# Shaping a minibinder against an Acidihalobacter hydrolase-family protein

The target is a phospholipase/carboxylesterase/thioesterase domain-containing protein from Acidihalobacter, and the binder is a helical miniprotein of 83 residues. All structures and binding effects described here are computed, not measured.

Target sequence: MPPDTLDCLENGARTPRHTLVWLHGLGADGHDLSTFAGLLLPEMSGVLRQVFPHAPYRHIALWGGETRAWYGFDSLEFGTSEHAADIDESVALIREVLERERRMLPPDGRLILGGFSQGGVIALAAGLAGDIRIDGIVALSTYLWGEVPDKHHALPVFMAHGTDDPVIPLALARSSVGRLRQAGIDVDWSEYPMQHQICDTEMVDLARWLRARLVAPPEPSTGG

Starting design: MKLNVKEFLSFSRNKKNKVLSELWKEWAKAEGYKDPDDFFDKNGVSPESYKRYLKSFYDFLVEKQGLSKEEAKKVIIQIIKFL

In silico complex, binder last:
């Protein structure tokens, strides 16, 4: 049985103003994105907490055994429906992480959920579910699994993809952006001349987007 | 010409992705598509079309690249493990 709360790598401020949660891809662990994430906003290190959950171990026969995965695959039929139960389970696990992290933040603190590849699928699914208030989603080199929930938070999303991605076709990512926008979601979308990766220009653009979400102007006084 | 699968599997992630990207371009040319995205322009984007996309690439690896079925499966696993 998976634990109620995932083990996480945790970096940054101990009394944070803001938190970013980062979900790794298949076969990696929470360390995979920590170097990338540490380079995004060095000027905010005193107030920014970054959390990197380790996906649970799953037995995947085609992989040849156990590996860390948010969801598995069991055949070359390239199935889609067999992911649903694993995705639901992983969404529930990430919901617990988000709930914990929200409790650590001040009431006006910002919580962003991000992911790369398989982790991006979970970031979109968990972030749009609307169970826990978050302030944005970062979905890198990934796609939208399933449908946008009928009652979702209208929250900002950053999506980016390689034009030459040999793993997740650009068309799937573009279709995902369209479906999100059709549902009223504010998607900041960029394409880069790269494969299945994160490039320097993407990091600059992402850092800019994050600053806009984390450095909000003070709310106006609303005198009674 | 022919992909050496044992050697390919030993490459770094970045080098594997470059090789896969070139194989997809060769697949597109062999199948009469302008580029791999053209498949989706003509067939739509759905779970069913993505399944056909990967199956067509598998068939290309066996029939045009001369891989055994076992070798082609090992190459496809390098794609689906990132999903």

The binder sits mostly on target loops. From helix 2, its N17, L20 and W24 gather around target P166, while its F40, V45, Y50 and Y53 cover the target stretch from P169 to S175. Helices 4 and 5 meet a hydrophobic patch that includes target W63, F73, L76 and F78. At the binder's C-terminus, the backbones of F82 and L83 hydrogen-bond to target S117 and Y71, respectively.

Each candidate is built on, and compared with, the baseline, meaning the best design so far.

## 1. D37→W/P47→Q/L83→N

Variant D37→W/P47→Q/L83→N shows a large loss in predicted affinity. Binder W37 gains packing around target D164 and L170, and Q47 reaches target W145. Binder N83, however, gives up leucine's contact with target I168, and its backbone bonding moves from target Y71 to S117 and Q118. A polar residue may suit this spot poorly, but any of the substitutions could be responsible.

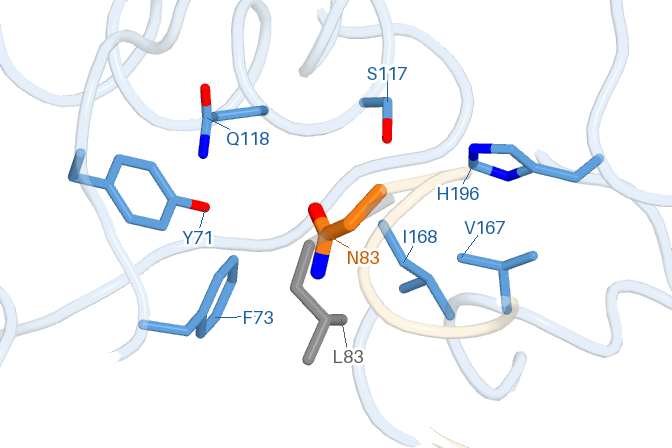
L83→N near target Y71, S117, Q118 and I168, with the old side chain gray, the new one orange and target residues blue. Dashes in these pictures mark polar contacts in a single prediction; some don't hold up in repeat predictions, and the text doesn't count them.

## 2. N17→Q/S21→I/I76→V

The thing to know about N17→Q/S21→I/I76→V is that it strengthens the modelled interaction. The longer Q17 keeps the hydrogen bond to the backbone of target H196 and now packs against that residue too. Where serine only grazes target D164, P166 and Q195, I21 rests against them, while V76 loses steady contact with target L76. Fuller packing along helix 2 is a plausible cause, though no substitution is tested alone. This becomes the baseline.

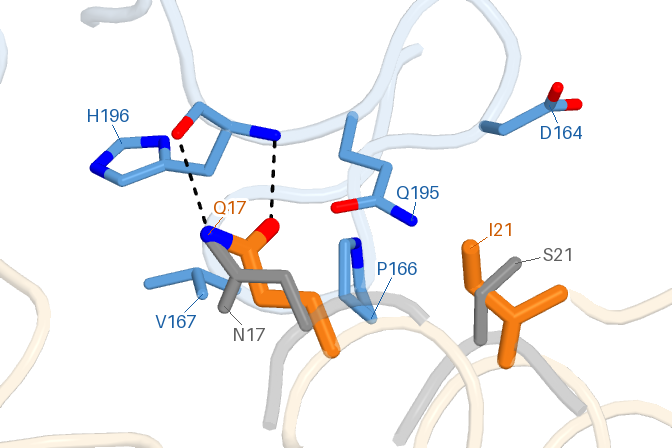
N17→Q/S21→I beside target D164, P166, Q195 and H196.

## 3. L83→V

Computed binding for L83→V is much weaker. In the baseline, binder L83 nestles among target L26, F73, V167 and I168, its backbone bonded to target L26, S117 and Q118. The variant cannot be placed reliably, so its contacts are unknown. Valine's shorter reach may matter, at least in this background.

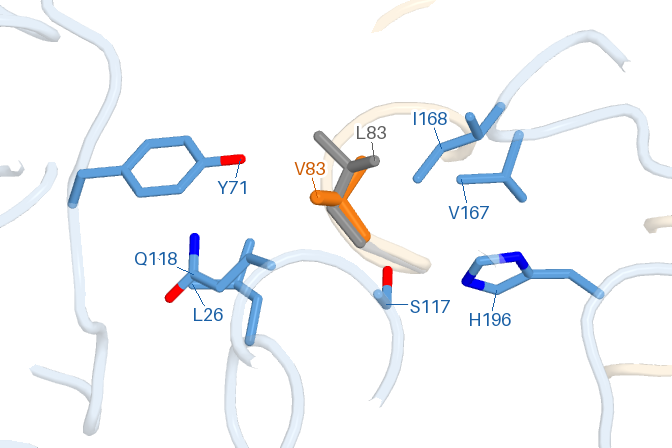
L83→V among target L26, S117, Q118, V167 and I168.

## 4. D37→W/K51→F/K81→F

Introducing D37→W/K51→F/K81→F sharply lowers predicted affinity. Binder D37 and K51 only skim the target in the baseline, and K81 lies against target W63. Exchanging these charges for bulky aromatics leaves no dependable binding mode, and the old contacts do not say why.

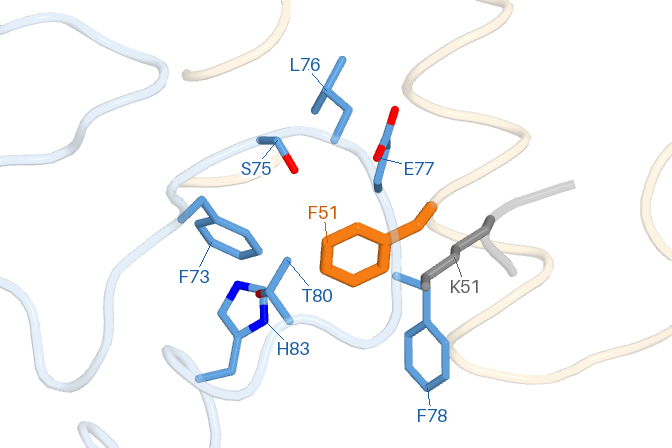
K51→F near target L76, F78 and T80.

## 5. R13→L

Modelled against the target, R13→L gives a large loss in affinity. The binder's arginine hydrogen-bonds to the backbone of target H196, whereas leucine has no side-chain donor and finds no lasting contact. New contacts elsewhere, with target A171 and G79, do not compensate, suggesting that this long polar reach matters.

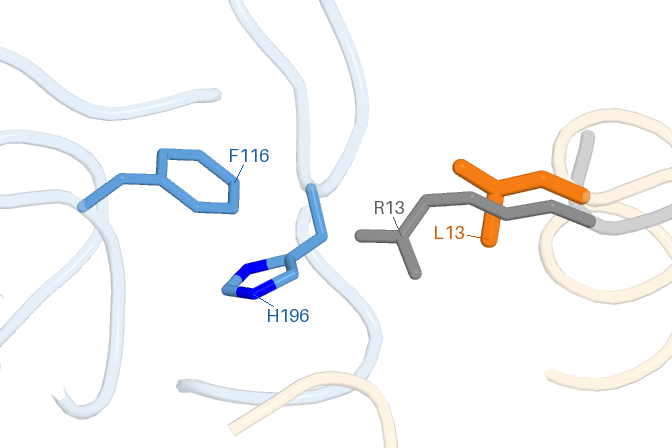
R13→L with target F116 and H196.

## 6. Q17→N/I21→T/I79→L

The combination Q17→N/I21→T/I79→L is predicted to weaken the interaction. Binder N17 keeps the bond to target H196 but loses its packing, and T21 retains only target Q195. Although L79 adds contact with target P166, that proline loses its packing with binder L20 and its hydrogen bond with binder W24. A looser fit of helix 2 probably contributes.

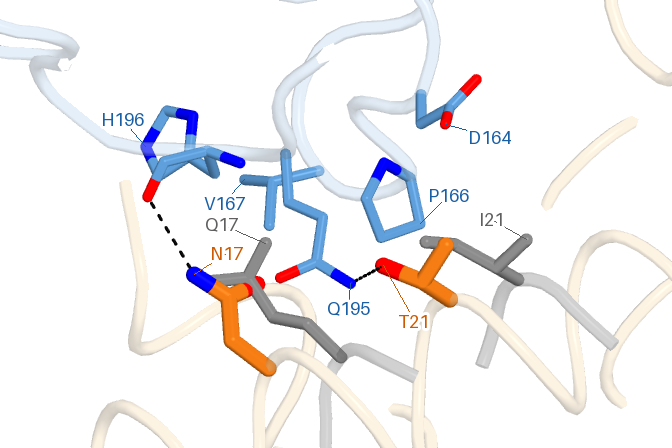
Q17→N/I21→T beside target D164, P166, Q195 and H196.

## 7. R13→M/L20→E/I80→L

For R13→M/L20→E/I80→L, the computation gives far weaker binding. No trustworthy complex emerges. Methionine cannot make arginine's bond to target H196, glutamate puts a charge where leucine meets target P166, and L80 reshapes a side chain that lies against target L62 and F73. Their separate effects are unresolved.

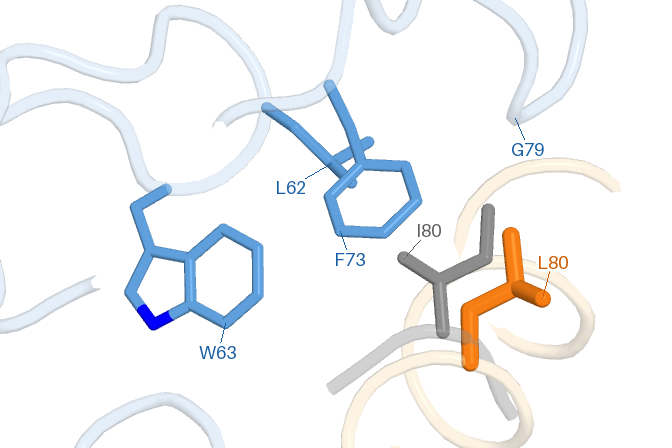
I80→L near target L62, W63 and F73, with the variant laid onto the baseline's pose.

## 8. L20→F

Putting L20→F into the binder greatly lowers its expected affinity. Leucine sits against target P166, flanked by binder Q17 and W24. With phenylalanine the model settles on no convincing arrangement, perhaps because a rigid ring fits this space poorly despite being hydrophobic.

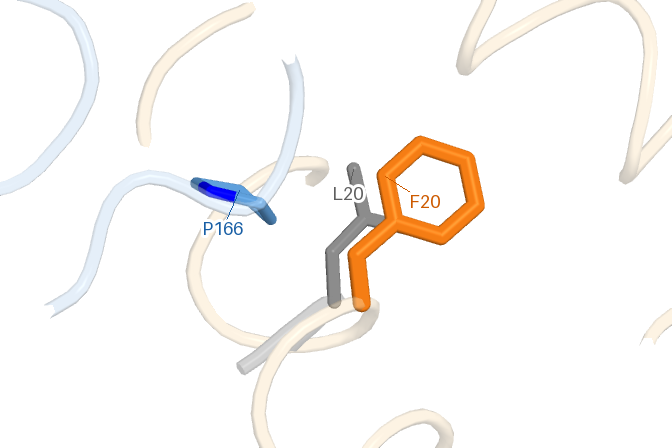
L20→F next to target P166.

## 9. R13→A/F40→M/Y50→K

Variant R13→A/F40→M/Y50→K comes out with a large loss in predicted affinity. In the baseline, binder F40 and Y50 cover target P169 and L172, while Y50 and R13 bond to the backbones of target V167 and H196, respectively. The variant has no reliable placement. Losing the rings, the hydrogen bonds or both could explain that.

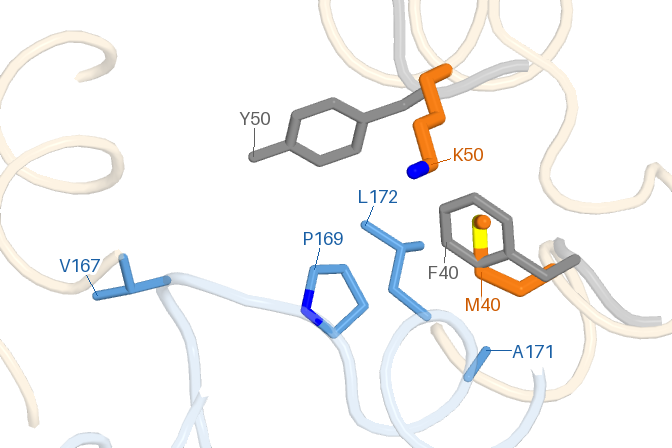
F40→M/Y50→K near target V167, P169, A171 and L172, with the variant laid onto the baseline's pose.

## 10. Q17→I/I77→F/L83→F

The point about Q17→I/I77→F/L83→F is that it greatly weakens the modelled interaction. Isoleucine cannot supply glutamine's hydrogen bond to target H196. The phenylalanines add bulk where binder I77 meets target L62 and where binder L83 is already enclosed. Crowding is plausible, but there is no credible complex to check it against.

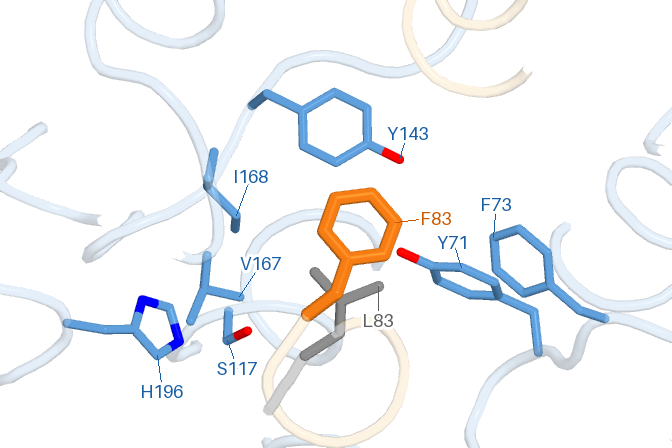
L83→F among target Y71, F73, S117, V167 and I168.

## 11. K18→S/L20→G/K51→R

Binding computed for K18→S/L20→G/K51→R is far weaker. Binder K18 and K51 are peripheral, whereas G20 removes the side chain facing target P166 and tends to destabilize a helix. Glycine is therefore the likeliest cause, although the variant's position is too uncertain to confirm it.

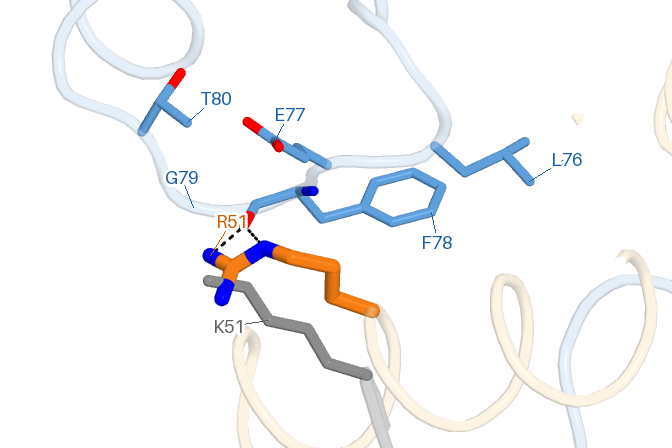
K51→R near target F78, G79 and T80.

## 12. V45→A

Introducing V45→A raises predicted affinity. In this binder loop, valine packs against target L172 and S175. Alanine keeps the L172 contact and forms a hydrogen bond from its backbone to S175, so the smaller side chain may let the loop settle closer. Elsewhere, binder I77 and I80 gain contact with target W63, while binder F40 loses target L172. The substitution joins the baseline.

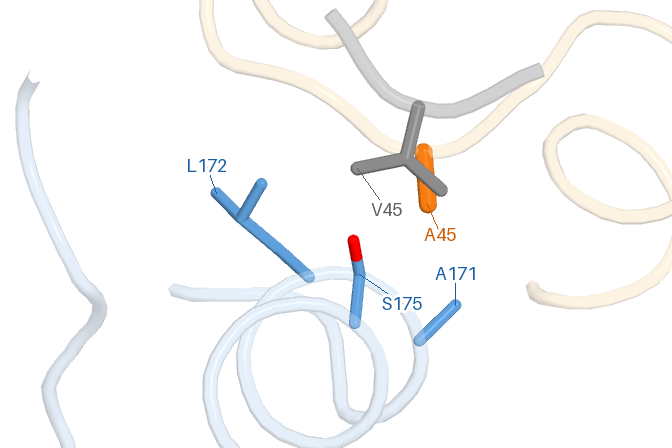
V45→A beside target A171, L172 and S175.

## 13. E48→S/K51→I/I80→Q

Against the target, E48→S/K51→I/I80→Q shows a large loss in computed affinity. The binder docks differently: its residue 51 leaves target F78 for L26 and V167, and its residue 48 stays marginal. Binder Q80 keeps target W63 but loses F73. A polar amide may suit that aromatic patch poorly, though the rearrangement obscures individual effects.

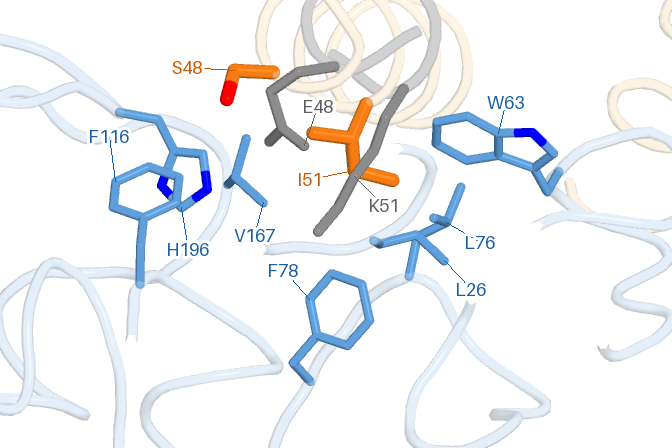
K51→I/E48→S with target L26, F78, F116, V167 and H196, the old binder laid onto the new pose.

## 14. P47→S/Y53→M/I80→K

Together, P47→S/Y53→M/I80→K greatly weaken the predicted interaction. In the baseline, binder P47 touches target Y143 and W145, Y53 covers target P169, and I80 meets target W63 and F73. The variant sits elsewhere, with S47 against target R181, M53 brushing target S175 and the K80 backbone bonded to target R179. Poorer hydrophobic packing at the original site could underlie the move.

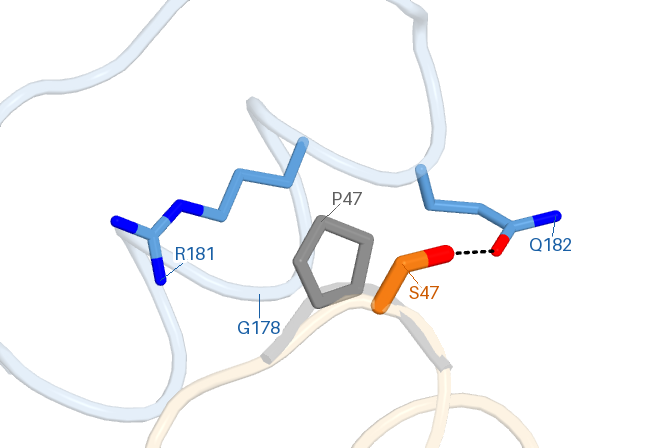
P47→S near target G178, R181 and Q182, the old binder laid onto the new pose.

## 15. I21→V/L54→M/L83→V

Computed binding for I21→V/L54→M/L83→V is essentially unaltered, and the baseline stays. Binder V21 keeps target P166 and Q195 but loses D164, and M54 still meets target F78. Binder V83 packs against target F73 and Q118, retaining backbone bonds to S117 and Q118. The substitution so costly in candidate 3 is thus tolerated here. Whether binder A45 or the accompanying changes permit this is unresolved.

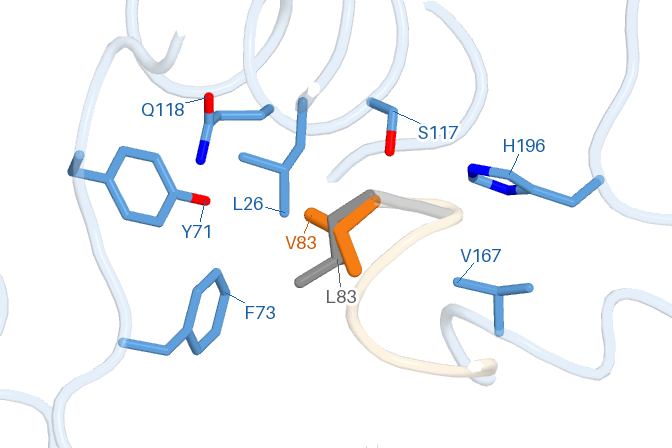
L83→V among target L26, F73, S117, Q118 and V167.

## The final design

The best design is candidate 12, carrying N17→Q/S21→I/V45→A/I76→V. It is predicted to bind far better than the start, and its interface is modelled with confidence.

Final sequence: MKLNVKEFLSFSRNKKQKVLIELWKEWAKAEGYKDPDDFFDKNGASPESYKRYLKSFYDFLVEKQGLSKEEAKKVVIQIIKFL

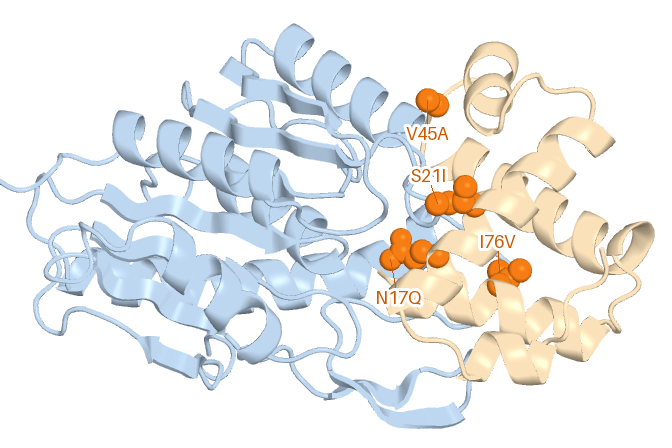
The final complex, with the target pale blue, the binder pale orange and side chains that differ from the start as orange spheres.

## What this target wants from a binder

Around target P166, Q195 and H196, the predictions favor snug aliphatic packing from binder L20 and I21, plus side chains that donate hydrogen bonds to the target backbone: R13, Q17 and W24. Single substitutions support R13 and L20 most directly.

Over target P169 to S175, the favored design keeps aromatic F40, Y50 and Y53, with a small alanine at binder position 45. Its hydrophobic L54, V76, I77 and I80 cover target L62, W63, F73, L76 and F78. Its terminal L83 combines aliphatic packing with backbone hydrogen bonds, and valine replaces it acceptably in only one of the backgrounds tried.

The predictions argue against leucine at binder position 13 and phenylalanine at 20. Less directly, from combined substitutions, they disfavor glycine or glutamate at 20, polar residues at 80 and 83, and added aromatic bulk at the rim or the C-terminus.